The target is a PaaI family thioesterase from Novosphingobium.

Target sequence: METLKLDSPQGAGWRRINETPAGYGRTMPPIFARKTDAGAECWVVPDESSSNYQGLVHGAFLASLGEQVLYLPLALHERMGVGGGTLTVDFAMQYLAGAALGVPLVGEVECIRETGRLAFIRGTLRQDGEAVMGFTATLRKLKSRTPPGTVSENG

Starting minibinder sequence: SERERLRKELRAKAEEVFSRAKALVEAQGGLSKASFEVMFALIFAESVIENLDSEKLDGDEEDLEEYIEMMDYLREKLDKAEAEEARRR

Predicted starting complex, target first:
């Protein structure tokens, strides 16, 4: 347990993303995110509540973290509508290595291409520079910031 | 039908992307050591293939065209990655 000593990331621009009064993410340790030129970065230190029976970070925790940060490249670049302007069409991940408790887990997420209706997301979760999970997602962009009855922007 | 044609085209391109990315992953020492570009291509292409097989990728022609556009983008990224790998040898 000698590694549980960091409560927040170093540097400017970080905001906690899971402090709202509702939602699944409140059951997780503090998750911080910030904007990058390519998209978004996230940071969390997994604790005992995230552990599997082997004393490593549970695979379900990694999947949940990946799924929760999918929208950040769009949101932090002001490309999402009020109330979360995307729907997740598909989320796929690959577990790459075990992750340790008490060590910062850093995610890098970007939207690598937007099309008329879709946004394609990619990301990794890393500890100490080694990838522990890679993931992709397809998001459908919602146009609902405009009142109902507005002409569609899809074409 | 045009939808069936687009699904076949998407499947073929995804299989090409998967195969090429897998070869690069092996050359780079495994998935956890693969470059971000290559790892993403592998994961995404595999997901698309699985979703086509399971009918989870149920989009209309416009969705399929957008997925194909993404595959063409990945093919260009793999062209660059393969060229970079060849220069390292």
């Amino acid at each position: 347990m000698e590694t549980l000593k960091l409560d927040s990331p170093q540097g400017a621009g970080w905001r906690r993303i899971n402090e709202t009064p509702a939602g699944y993410g409140r059951t997780m340790p503090p998750i911080f995110a910030r904007k990058t030129d390519a998209g978004a970065e996230c940071w969390v230190v997994p604790d005992e509540s995230s552990s599997n029976y082997q004393g490593l970070v549970h695979g379900a925790f990694l999947a949940s973290l990946g799924e929760q940060v999918l929208y950040l490249p769009l949101a932090l670049h002001e490309r999402m509508g009020v109330g979360g302007g995307t729907l997740t069409v598909d989320f796929a991940m690959q577990y790459l290595a075990g992750a340790a408790l008490g060590v910062p887990l850093v995610g890098e997420v970007e939207c690598i291409r937007e099309t008329g209706r879709l946004a394609f997301i990619r990301g990794t979760l890393r500890q100490d520079g080694e990838a522990v999970m890679g993931f992709t997602a397809t998001l459908r962009k919602l146009k609902s910031r405009t009142p109902p009855g507005t002409v569609s922007e899809n074409g | 039908s045009e939808r069936e044609r687009l699904r076949k085209e998407l499947r073929a391109k995804a299989e090409e992307v998967f195969s090429r990315a897998k070869a690069l992953v092996e050359a780079q020492g495994g998935l956890s050591k693969a470059s971000f570009e290559v790892m993403f291509a592998l994961i995404f292409a595999e997901s698309v293939i699985e979703n086509l097989d399971s009918e989870k990728l149920d989009g209309d022609e416009e969705d399929l065209e957008e997925y194909i556009e993404m595959m063409d983008y990945l093919r260009e990224k793999l062209d660059k990655a393969e060229a970079e790998e060849a220069r390292r040898r």

All structures and binding effects described here come from computation, not experiment.

## Round 1: F44M/M70L

Should I expect F44M/M70L to boost binding?

Prediction: No, expect a steep decline. In the starting binder, Phe44 on helix 2 rests against target Phe120 and Thr136, while Met70 on helix 3 meets target Ile112, Arg113 and Phe120. The variant cannot be placed reliably on the target. Disturbed hydrophobic packing is a plausible cause, though neither mutation can be blamed alone. The starting sequence remains the working design.

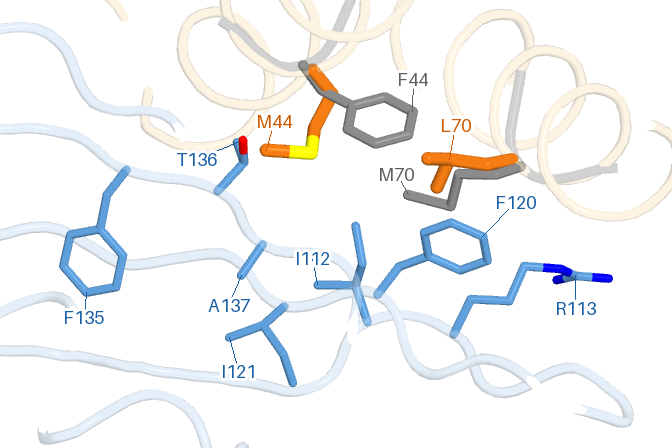
F44M/M70L overlaid on the earlier pose, with old side chains in gray, new ones in orange, and target residues, including Ile112, Phe120 and Thr136, in blue. The close-ups each come from a single predicted structure, whose polar contacts are dashed; the discussion ignores those that don't recur across predictions.

## Round 2: F44D

How does F44D change affinity for the target?

Prediction: It probably lowers it sharply. A small, charged side chain replaces the ring that covers target Phe120 and Thr136, and no dependable bound structure emerges. Burying a carboxylate on this largely nonpolar patch is likely to be costly, and the binder keeps Phe44.

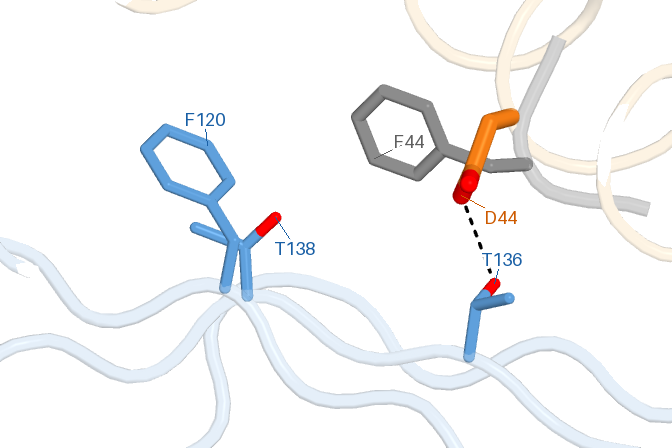
F44D near target Phe120, Thr136 and Thr138.

## Round 3: F40Y/F44W

Up, down or flat: how does F40Y/F44W affect binding?

Prediction: Down. Binder Phe40 lies against target Arg122 and Thr136, one helical turn from binder Phe44. Both replacements are aromatic but bulkier and more polar, which may spoil the fit. The variant's placement is too uncertain to show new contacts, and the pair is dropped.

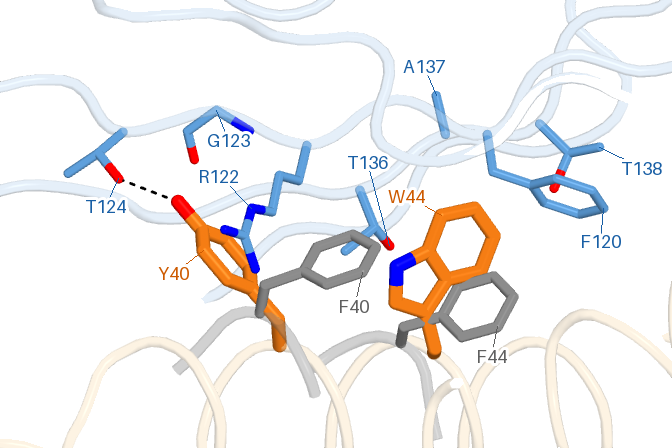
F40Y/F44W near target Phe120, Arg122 and Thr136.

## Round 4: F36D

Should I expect F36D to strengthen binding?

Prediction: Yes, a large boost is likely. On helix 2, binder Phe36 leans on target Arg122 and Thr124, whereas Asp36 forms a salt bridge with target Arg126. This charge pairing apparently outweighs two drawbacks: the aspartate sits near the target's negative Glu108, and binder Glu37 loses its bridge to target Arg122. F36D enters the working design.

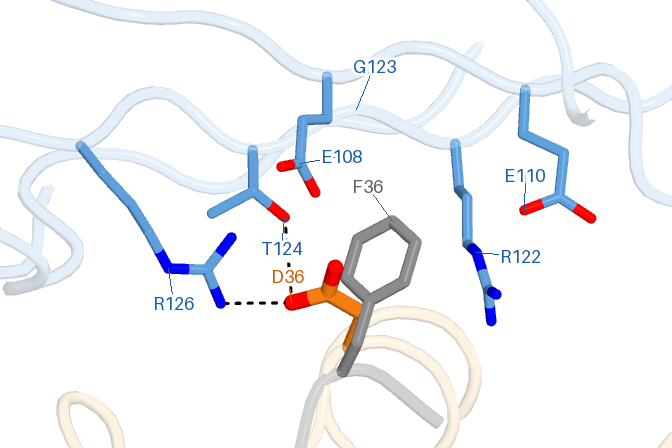
F36D among target Glu108, Arg122, Thr124 and Arg126.

## Round 5: E66R

How does E66R change affinity?

Prediction: It probably leaves it about the same. Binder Glu66, on helix 3, nestles into a target loop, hydrogen bonding to Thr115 and the backbone of Gly116, Arg117 and Leu118. Arginine retains only packing against Thr115. Gains elsewhere may compensate, as binder Glu37 regains its bridge to target Arg122 and binder Asp63 contacts target Leu118. The working design keeps Glu66.

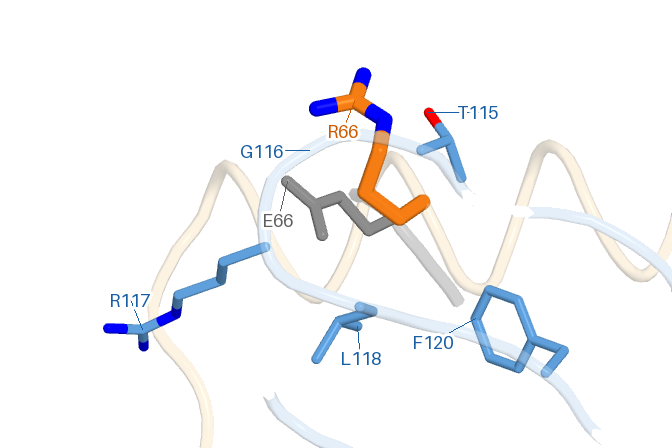
E66R beside target Thr115, Gly116, Arg117 and Leu118.

## Round 6: D60Q

Up, down or flat: what does D60Q do to binding?

Prediction: Flat. Asp60, in a binder loop, forms a salt bridge with target Arg117, while neutral glutamine only grazes target Val89 and Arg140. Binder Glu66 gives up its hydrogen bond to target Gly116 but picks up a bridge to Arg117, perhaps covering the loss. The mutation is not kept.

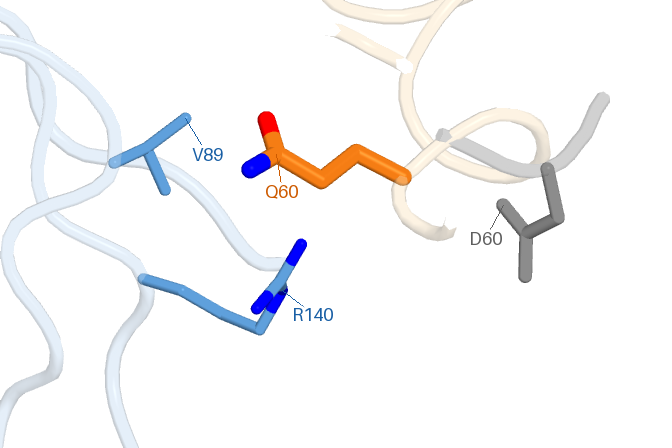
D60Q near target Val89 and Arg140, with the old binder overlaid on the new pose.

## Round 7: D36N

Is D36N likely to boost binding?

Prediction: No, expect little change. Asparagine trades the salt bridge with target Arg126 for a hydrogen bond, rests against target Arg122 and removes the like charge near target Glu108. These effects may balance, suggesting that a full charge is optional here. The binder retains Asp36.

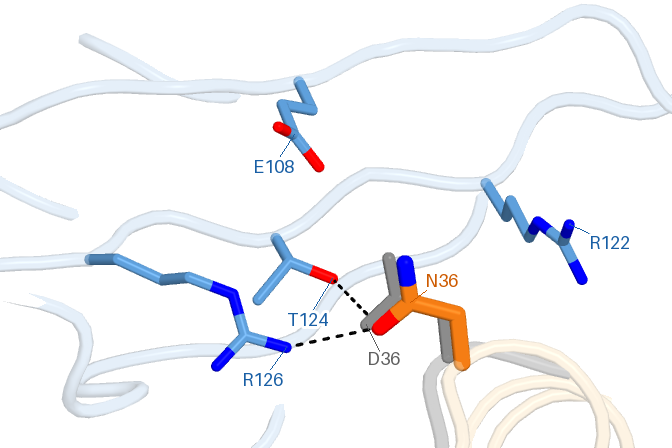
D36N with target Glu108, Arg122 and Arg126.

## Round 8: S47V

How does S47V alter affinity for the target?

Prediction: It probably lowers it. Binder Ser47, on helix 2, hydrogen bonds to target Asp90. Valine touches that carboxylate but offers it no polar partner, and binder Ile43 loses contact with target Ala92 and Gly134. These losses seem to outweigh a restored bridge from binder Glu37 to target Arg122 and new packing of binder Phe44 against target Ile112. Ser47 stays.

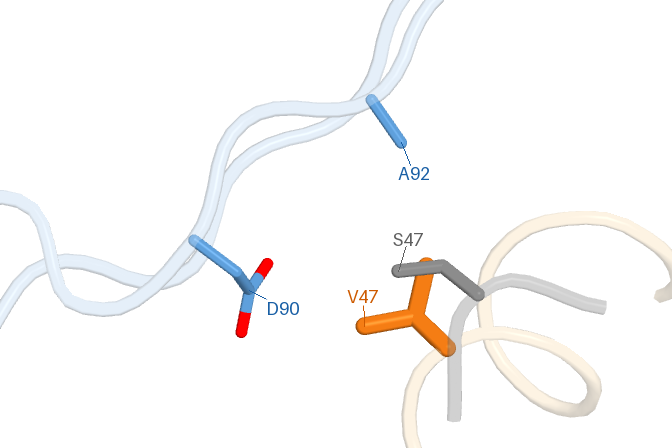
S47V beside target Asp90 and Ala92.

## Round 9: V25A

Up, down or flat: how does V25A affect binding?

Prediction: Up. Position 25 lies on the binder's first helix, where neither valine nor alanine makes lasting contact with the target, so the contacts do not explain the gain. V25A joins F36D in the working design.

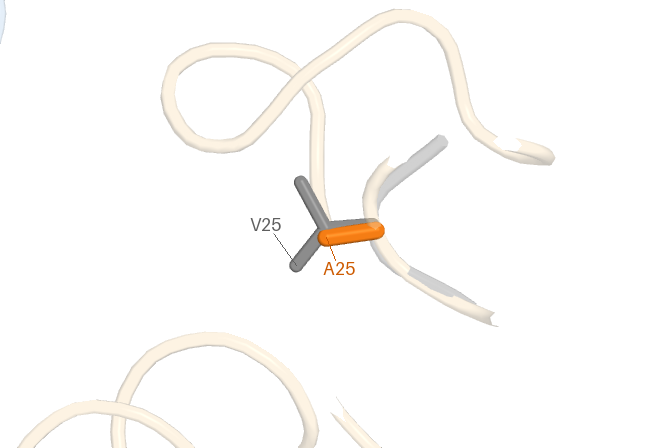
V25A, with no target residue near enough to be drawn.

## Round 10: G59L/Y73W

Should I expect G59L/Y73W to boost binding?

Prediction: Yes, a boost is likely. In the binder's loop, Gly59 has no lasting target contact, and leucine just brushes target Val89. On helix 3, Tyr73 touches target Ile112 and Arg113, while tryptophan lies against Arg113 alone. Binder Leu57 also reaches target Val89, and binder Tyr67 gains a hydrogen bond to target Thr138. Better loop packing or a broader ring against arginine could help, but the two effects cannot be separated. Both mutations are carried forward.

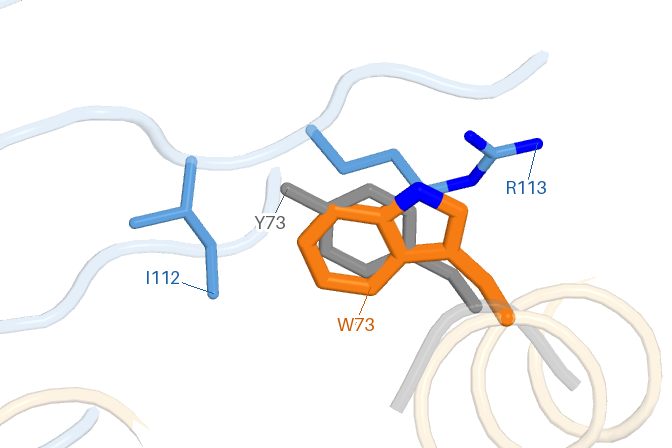
Y73W beside target Ile112 and Arg113.

## Round 11: F40Y

How does F40Y alone change affinity?

Prediction: It probably leaves it unchanged. Either ring sits against target Ile112, Arg122 and Thr136, and the added hydroxyl gains no target hydrogen bond. This points toward F44W as the trouble in round 3, although the working design has since changed. The binder keeps Phe40.

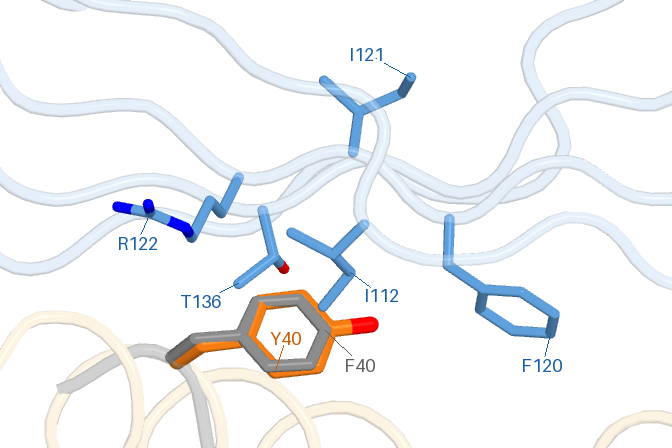
F40Y with target Ile112, Arg122 and Thr136.

## Round 12: D63E

Up, down or flat: where does D63E take binding?

Prediction: Flat. At this helix 3 position, both acids form salt bridges with target Arg117 and Arg140, which may be what matters most. The longer glutamate adds packing against those arginines and target Leu118, while binder Leu57 loses touch with target Val89. The working design keeps Asp63.

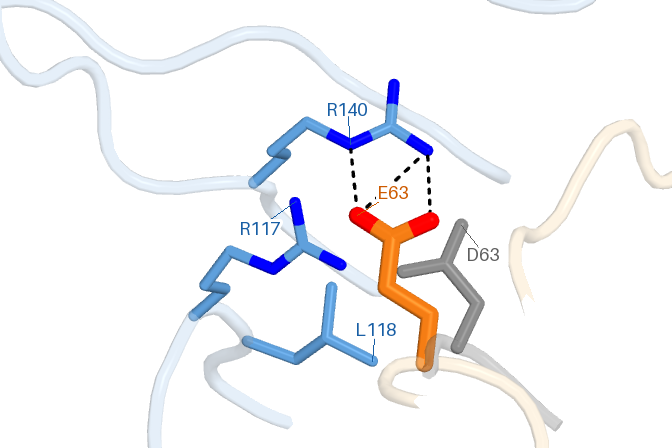
D63E among target Arg117, Leu118 and Arg140.

## Round 13: E69D

Should I expect tighter binding from E69D?

Prediction: No, expect much the same. Shortening binder Glu69, on helix 3, preserves its salt bridge with target Arg113 but removes its contact with target Thr115, which seems to contribute little. The mutation is set aside.

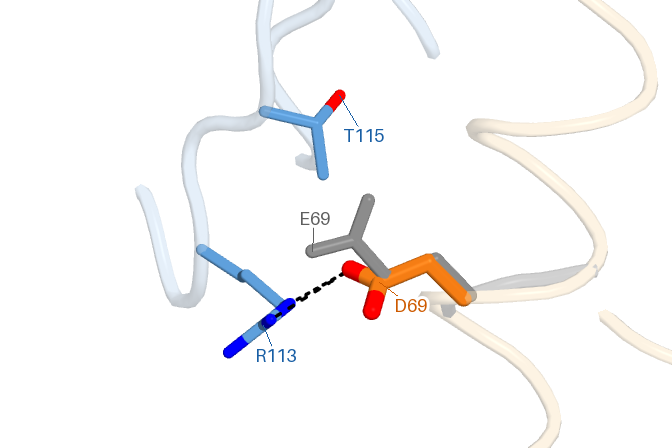
E69D near target Arg113 and Thr115.

## Round 14: D36L

How does D36L change affinity for the target?

Prediction: It probably lowers it. In the current working design, Asp36 forms salt bridges with both target Arg122 and Arg126. Leucine still rests against Arg122 but cannot make polar bonds to either. Since aspartate and asparagine fare alike, and phenylalanine and leucine both trail aspartate, the site appears to prefer a small polar group. Asp36 stays.

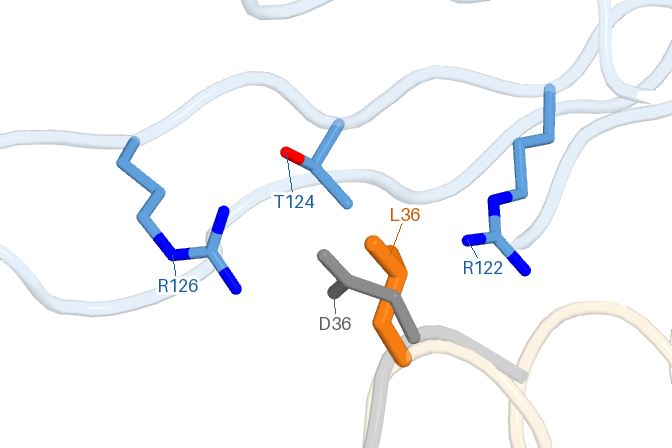
D36L beside target Arg122, Thr124 and Arg126.

## Round 15: L31K

Up, down or flat: how does L31K affect binding?

Prediction: Flat. Leu31, in a binder loop, lies against target Gln94 and Leu96. Lysine loses the Leu96 contact but stays against Gln94 and adds a hydrogen bond to it, apparently an even trade. The binder keeps Leu31.

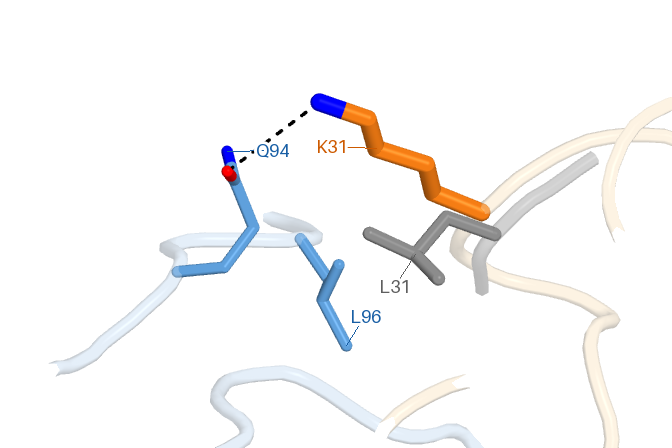
L31K near target Gln94 and Leu96.

## What the target wants

The best design overall carries V25A/F36D/G59L/Y73W. It is predicted to bind far better than the starting design, and its interface is modelled with confidence.

Final sequence: SERERLRKELRAKAEEVFSRAKALAEAQGGLSKASDEVMFALIFAESVIENLDSEKLDLDEEDLEEYIEMMDWLREKLDKAEAEEARRR

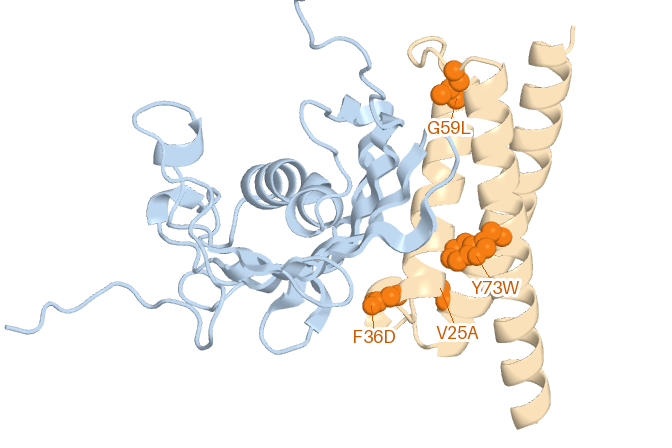
The final complex, with the target in pale blue, the binder in pale orange and side chains that differ from the start as orange spheres.

The predictions favor a hydrophobic center laid across the target's strands. Binder Phe40, Ile43, Phe44, Tyr67 and Met70 together cover a patch that includes target Ile112, Leu118, Phe120 and Thr136. Position 40 accepts tyrosine, but every variant that replaces Phe44 fares worse, although only aspartate is tested there alone.

Around this center, they favor polar partners for the target's charges: aspartate or asparagine at binder position 36 for target Arg126, and hydrogen bonding side chains, Ser47 and the untested Asn51, for target Asp90. Either acid serves at binder position 63, facing target Arg117 and Arg140, and at 69, facing target Arg113. Binder positions 31, 60 and 66 tolerate the replacements tried. Ala25 and the Leu59/Trp73 pair are worth keeping in the binder, though the reasons are less clear.

The changes to avoid, by these predictions, are an acid at binder position 44, a bulky hydrophobic residue at 36, and a nonpolar replacement for the hydroxyl at 47.